# Designing a minibinder for an EthD family reductase

The target was an EthD family reductase from a Gammaproteobacteria bacterium. Its site pairs the edge of a β-strand with a neighboring helical surface.

Target sequence: MLKVLVLVHRRPGLTHEEFTRGYRDEVGPAVAQNVPGVIRYAQNHHPQQRDGSDAPWDGVGELWLADLAAWQRVQEFAASPAGQAVVDLEAKYIDRSRMTILVCDEVVMKDDGAEMPRPPQPLPADSGGAGGTASGA

The starting binder, 87 residues long: GAEVDIEVEADDDTIELKIKIKYDDEEINITIIMKRNIEIFIFNLQGFMNIYSKMLAGSNIEVELDDLKVEFEIDEDGKVSIDVEIN

The two are predicted to dock like this:
Amino acid sequence: MLKVLVLVHRRPGLTHEEFTRGYRDEVGPAVAQNVPGVIRYAQNHHPQQRDGSDAPWDGVGELWLADLAAWQRVQEFAASPAGQAVVDLEAKYIDRSRMTILVCDEVVMKDDGAEMPRPPQPLPADSGGAGGTASGA
Amino acid sequence: GAEVDIEVEADDDTIELKIKIKYDDEEINITIIMKRNIEIFIFNLQGFMNIYSKMLAGSNIEVELDDLKVEFEIDEDGKVSIDVEIN
């Protein structure tokens, strides 16, 4: 199982709340609905720090992929016109100049099979955004 | 055109790609970290080039890791060609 982690920062000029809402409610559904080859997709959100300082990153997206061929399909999608529409939507909220992507082998130490909470309903597939990988969620 | 700079840093276990693209007045900085595996390294580089092929049109980009040399040629239409060589 291949795991891709995408560590993102909010677009300059956004508040933490604006980023959190856009990332969760617009980017999240668009990635979940449109990106091929992804077995599971999750976002990791955290509260703003109490002293007003920024965290090292504003969000972490997780993509579960069967293998490198699935990862290649994601990258090919991101290069396509449909994928660029998702990338354009991501750019509304995600700072494209500061992205970190970790391509990992996932080792599962425990799995009790618990069902995970779901995000709000997905957006239409033709929403726009700019730059970065489709996994910028 | 775009100016692209790719730095490769690697140890026994890890490859880190630091990619900077300057295009018009924009700067894109992407860091990709992966296990030390040549297939994964080439796939990530090729995927990056395909995603940014329009922005990188007309560029010739060379990346080295150990005795491996990977060269990308991106034509004016954004078509990506790859050549892989062991020194």

The binder's third strand made backbone hydrogen bonds along target S97 to V103, while its helix lay against target L68, W71, Q72, A78 and A79. All structures and outcomes here were computed, not measured. Each variant was built on the best design so far, the incumbent, and compared with it. Swaps always name binder residues.

## The helix and the strand beside it

E26L+F48S changed a strand glutamate with no steady contact and a helix phenylalanine that grazed target Q75. It was predicted to be highly detrimental, with no reliable docking. Losing F48 may have weakened the binder's own core, though the swaps were not separated.

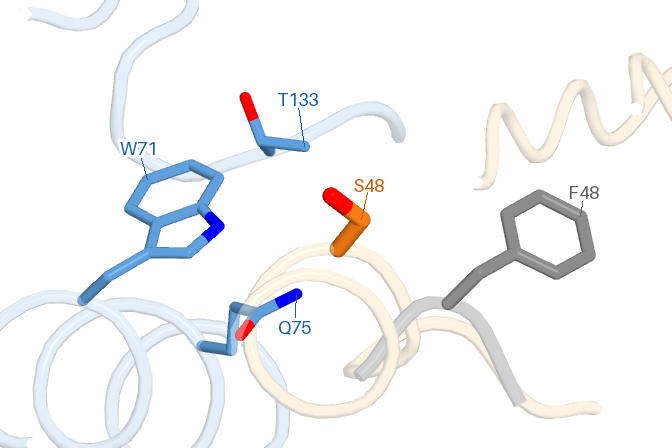
F48S overlaid on the earlier pose near target W71 and Q75, with the old side chain gray, the new one orange and target residues blue. These views use one predicted model apiece and draw its polar contacts as dashes; the description keeps to bonds found in a majority of the models.

F43A+I51R replaced a ring resting on target L68 and Q72 and an isoleucine against A78 and A79. The variant gained a great deal of predicted affinity and became the incumbent. A43 made only light contact, while R51 reached target Q84 and V87 and formed a salt bridge with E90. Binder E26 also paired with target R96. Less bulk and a complementary charge may both have helped.

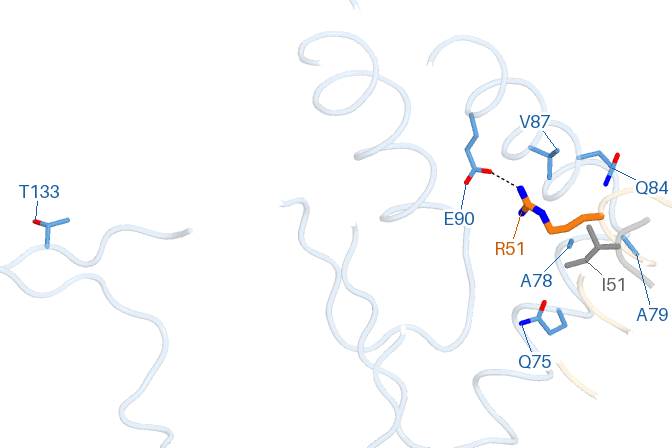
I51R with target A78, A79, Q84, V87 and E90.

N50M removed an asparagine that touched target A79 and hydrogen-bonded to the Q75 backbone. The computed verdict was a loss. Methionine lay against target E76 and A79, but gave up the hydrogen bond, and binder E39 left L68, perhaps reflecting a shifted helix.

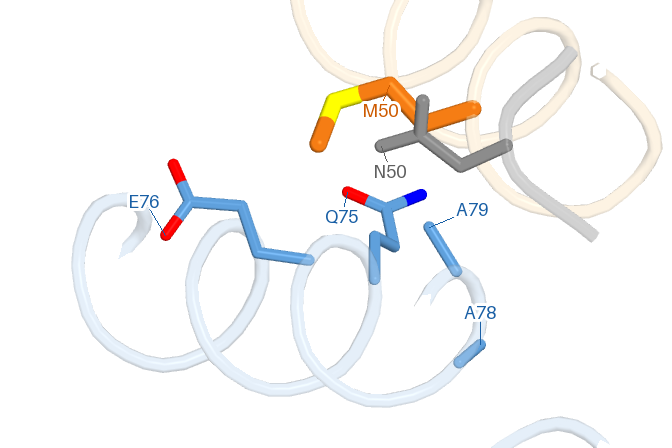
N50M with target Q75, E76, A78 and A79.

E39F altered that glutamate, which leaned on target L68. In the modelled complex, it sharply reduced affinity. The ring hardly met the leucine, suggesting that a greasier side chain is little use without the right geometry.

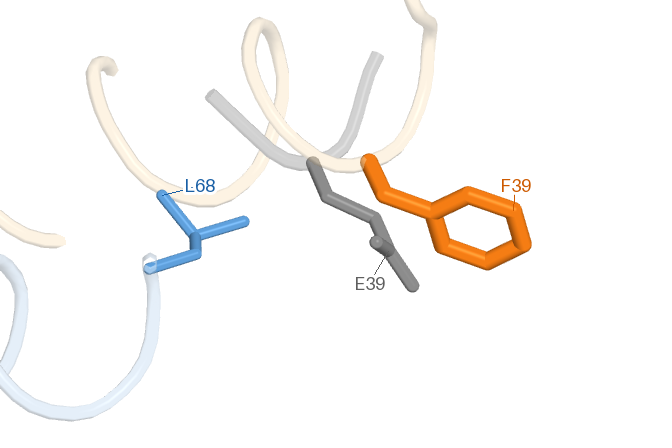
E39F beside target L68.

## Along the paired strands

T31Y+M34Y+I40L changed a threonine backbone-bonded to target M99 and I101, a methionine brushing V103 and an isoleucine against L68. The variant was predicted to bind less favorably than the incumbent. Y31 added contact with target T100, and Y34 and L40 with V103, but binder K35 lost its salt bridge to D105, which possibly outweighed those additions.

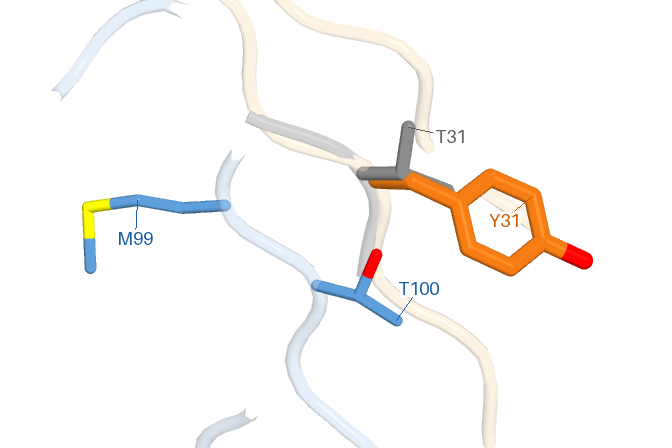
T31Y with target M99 and T100.

I33R+R51A replaced a strand isoleucine lying on target L102 and the arginine paired with E90. It was predicted to be detrimental. R33 preserved the strand pairing and L102 contact, whereas A51 could reach neither V87 nor E90, a plausible source of the loss.

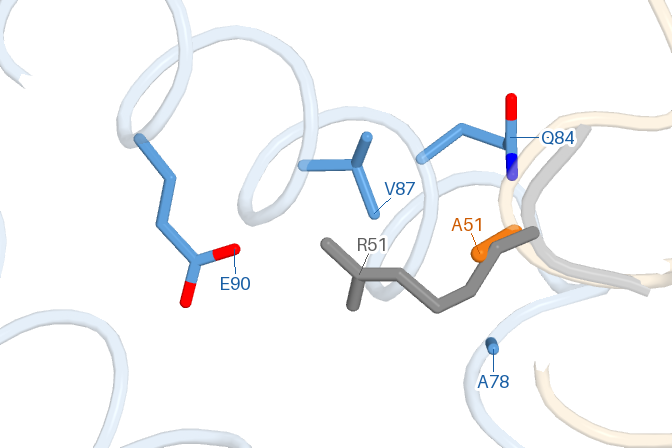
R51A with target A78, Q84, V87 and E90.

## Both ends of the helix and its middle

G47L+V84I changed a glycine just within reach of target Q75 and a valine with no steady contact. The variant lost much predicted affinity. L47 pressed against target W71, V74 and Q75, while binder I30 and K35 lost contacts along the strand. The leucine may have wedged the partners apart; I84 stayed clear of the target.

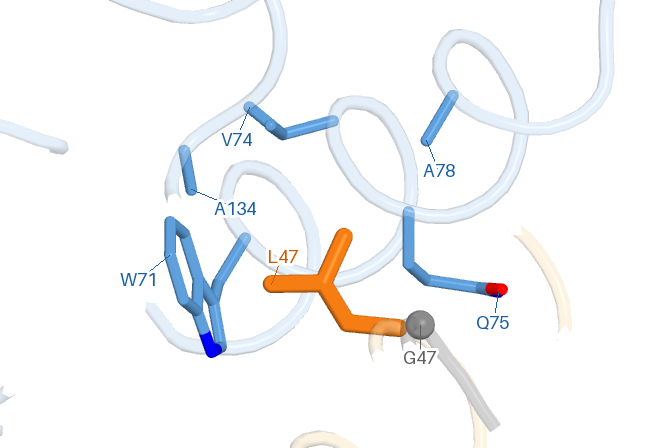
G47L with target W71, V74, Q75 and A78.

E27D+M34L+R51Q altered residues touching target S97, skimming V103 and bridging to E90, respectively. The computed verdict was a heavy loss. D27 drew back from S97, L34 settled on V103, and Q51 touched only A78. Binder I32, K35 and E39 also lost contacts, so the missing charge was only one possible cause.

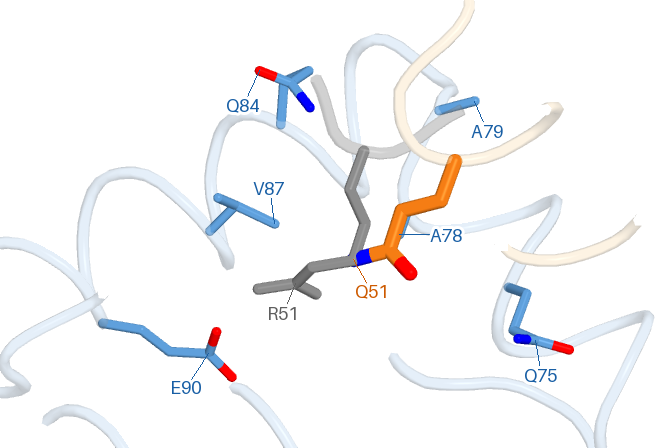
R51Q with target A78, Q84, V87 and E90.

I28E+E39L+N44F replaced contacts with target R96 and L68 and a hydrogen bond to W71. The change was predicted to reduce affinity greatly. No trustworthy complex emerged, leaving no contacts to explain which swap mattered.

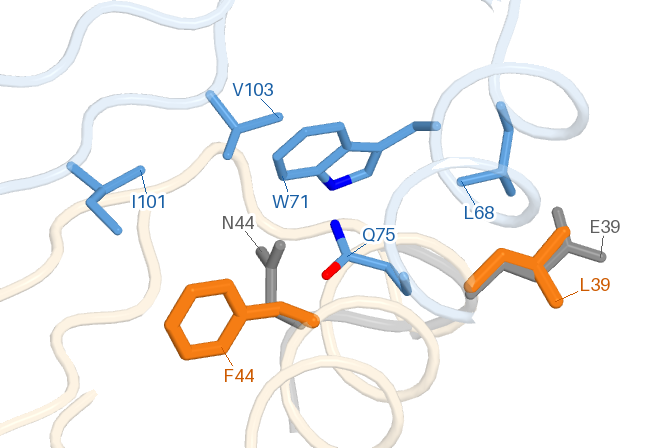
N44F and E39L overlaid on the earlier pose near target L68, W71 and V103.

## Around target R96 and Q75

N29Q+I30W+R51N changed an asparagine backbone-bonded to target R96 and M99, an isoleucine against M99 and I101, and the arginine reaching E90. Its computed binding was less favorable than the incumbent's. Q29 bonded to S97 in place of R96, and W30 added contacts with R96, but N51 made only glancing ones. Salt bridges to both E90 and R96 disappeared, probably at a cost.

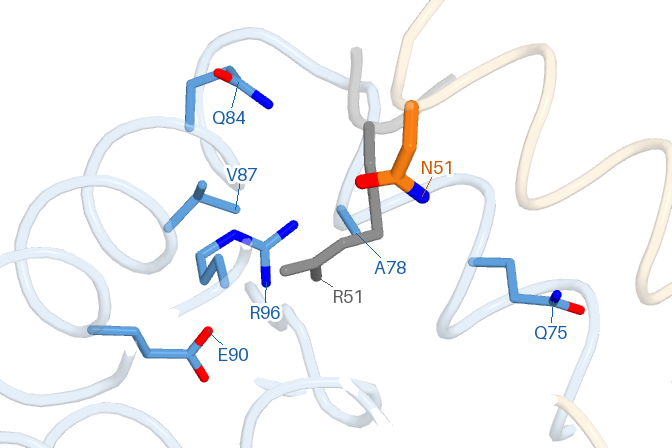
R51N with target Q75, A78, V87, E90 and R96.

E26M+Y52R replaced two partners of target R96, one a salt bridge and the other an aromatic contact. For predicted binding, it was neutral, and the incumbent stayed. M26 made no steady contact, and R52 hydrogen-bonded to the R96 backbone despite their like charges. Gains and losses may have cancelled.

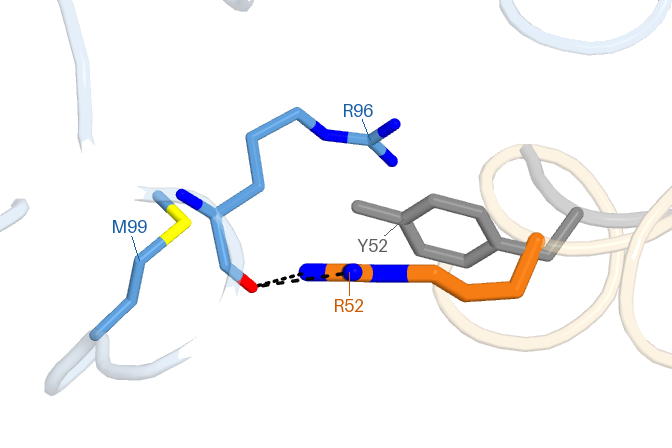
Y52R with target R96 and M99.

G47S added a small side chain to the glycine near target Q75. The variant lost a great deal of predicted affinity, even though serine touched Q75 and hydrogen-bonded to it. Together with the leucine result, this suggested that the helix had almost no room here.

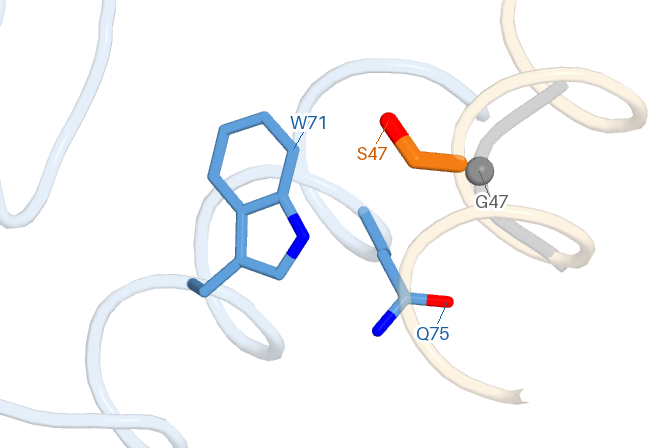
G47S with target W71 and Q75.

I32W+G47Y+N50M enlarged an isoleucine against target I101, that same glycine, and the asparagine bonded to Q75. The computed verdict was a severe loss, without a dependable binding arrangement. Crowding at position 47 would fit, although the swaps could not be judged separately.

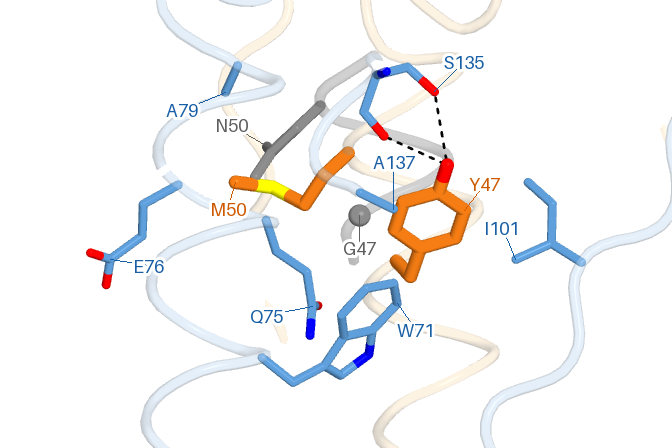
N50M and G47Y with target W71, Q75, E76 and A79.

## From target M99 to D105

I30E put a charge in place of the isoleucine against target M99 and I101. In the modelled complex, it enhanced affinity, and it joined the incumbent. Glutamate only brushed those residues, and binder R51 lost its salt bridge to E90. The contacts did not explain this gain.

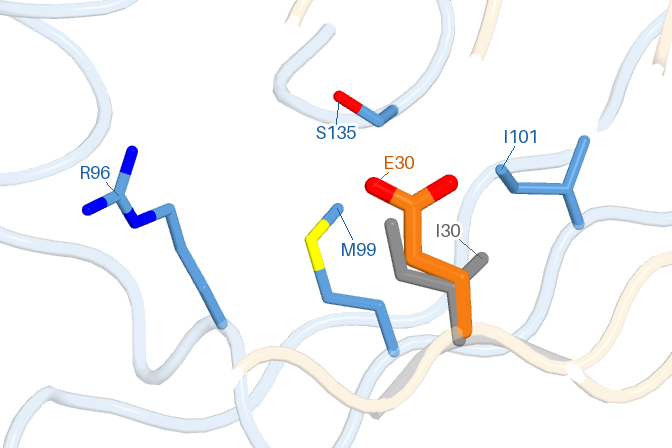
I30E with target R96, M99 and I101.

N29L+N50Y+R51L made three polar residues more hydrophobic: N29 paired with the target strand, N50 met Q75, A78, A79 and Q84, and R51 met Q84 and V87. The variant was predicted to bind far less favorably than the incumbent. The binder docked differently, with L29 out of contact and Y50 and L51 both reaching target I101. The added greasy surface may have encouraged this poorer arrangement.

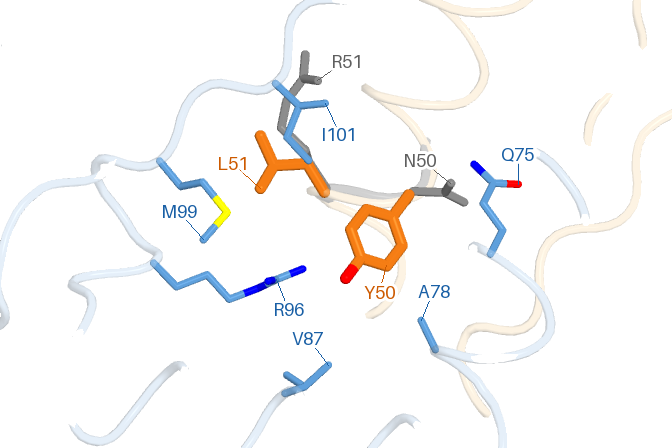
N50Y and R51L, with the old binder overlaid on the new pose, near target Q75, A78, M99 and I101.

K35H replaced the lysine salt-bridged to target D105. It was predicted to be neutral and was not kept. Histidine lightly contacted target V103, C104 and D105, while binder E30 settled against I101. The salt bridge therefore seemed dispensable, weakening it as an explanation for earlier losses.

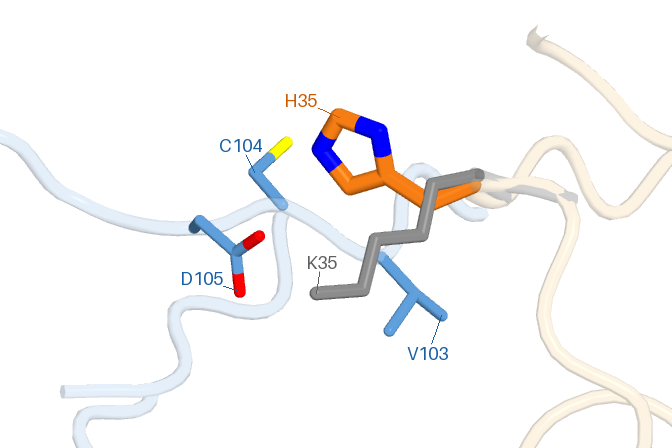
K35H with target V103, C104 and D105.

## The helix face and its adjoining loop

N50I+N60K changed the asparagine bonded to target Q75 and Q84 and another with no steady contact. The variant kept its predicted affinity, leaving the incumbent in place. I50 lay against target E76, and K60 remained uninvolved. Binder A43 gained L68 and Q72 as R51 left Q84 and V87, apparently an even trade.

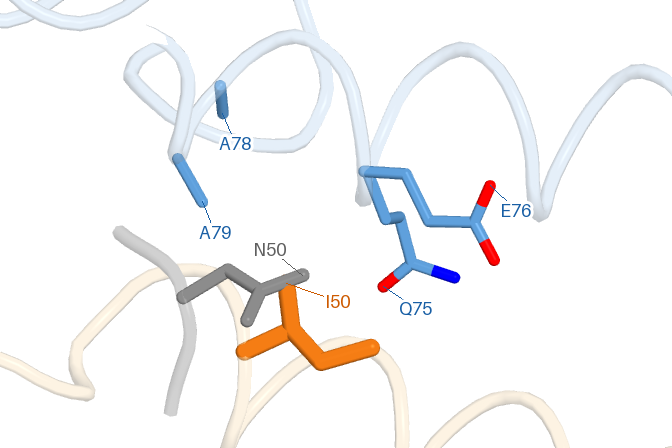
N50I with target Q75, E76, A78 and A79.

R36N altered a loop arginine with no steady target contact. The computed verdict was neutral, and it was not carried forward. Asparagine made no steady contact either, consistent with a position outside the interface.

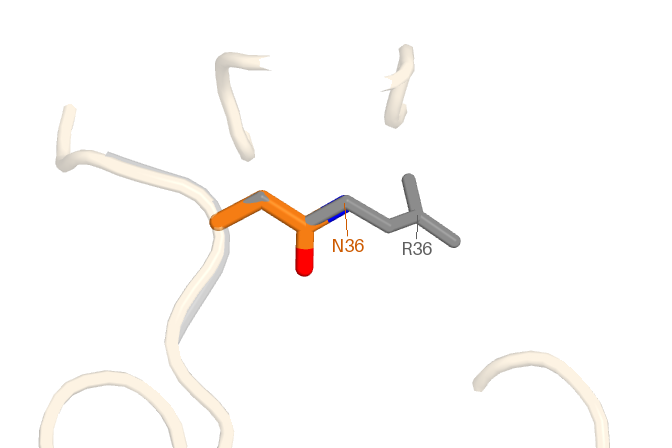
R36N, with no target residue close enough to draw.

I38S+N44M+N50I changed a noncontacting isoleucine, the asparagine bonded to target W71 and the one bonded to Q75 and Q84. In the modelled complex, it enhanced affinity and became the incumbent. M44 spanned target W71 and V103, I50 rested on Q75 and E76, and S38 stayed out of contact. Methionine's flexible, nonpolar chain plausibly suited the gap between target helix and strand, but no variant isolated it.

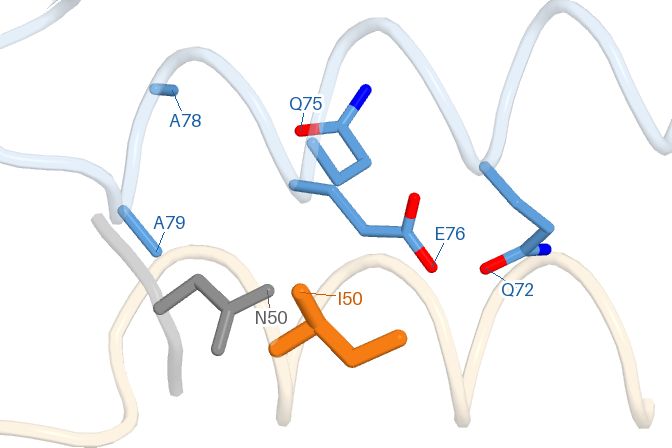
N50I with target Q72, Q75, E76, A78 and A79.

## What the target wants

The best design combined I30E, I38S, F43A, N44M, N50I and I51R, and was predicted to bind far better than the start, with a confidently modelled interface.

Final sequence: GAEVDIEVEADDDTIELKIKIKYDDEEINETIIMKRNSEIFIAMLQGFMIRYSKMLAGSNIEVELDDLKVEFEIDEDGKVSIDVEIN

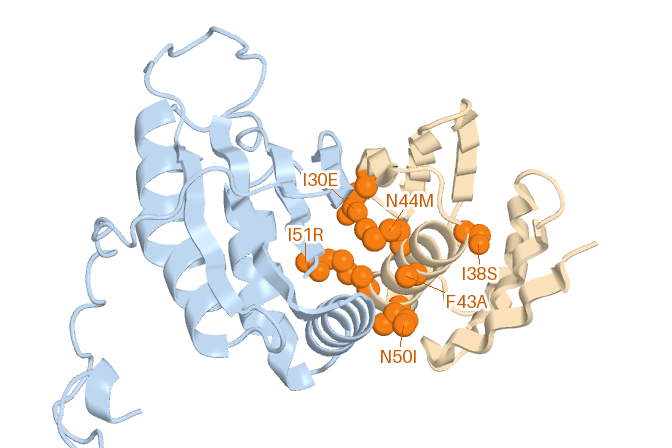
The final complex, with the target pale blue, the binder pale orange and side chains changed from the start as orange spheres.

The predictions favored an extended sheet, with binder positions 29, 31 and 33 backbone-bonded to target R96, M99, I101 and V103. Nonpolar side chains at 32 to 34 covered target I101 to V103, yet glutamate beat isoleucine at 30. The salt bridges from binder 26 and 35 appeared replaceable.

On the helix, the favored design had E39 and I40 against target L68, a small alanine at 43, methionine at 44 for W71 and V103, and isoleucine at 50. Arginine at 51 lay along target Q75 and A78 and again paired with E90 in the final model. Every variant that replaced it fared worse, though each carried other swaps.

Above all, the predictions argued for keeping glycine at 47, and against phenylalanine at 39 or methionine at 50. Extra bulk often added contacts while lowering predicted affinity, so a close fit of the helix seemed to matter more than added hydrophobic surface.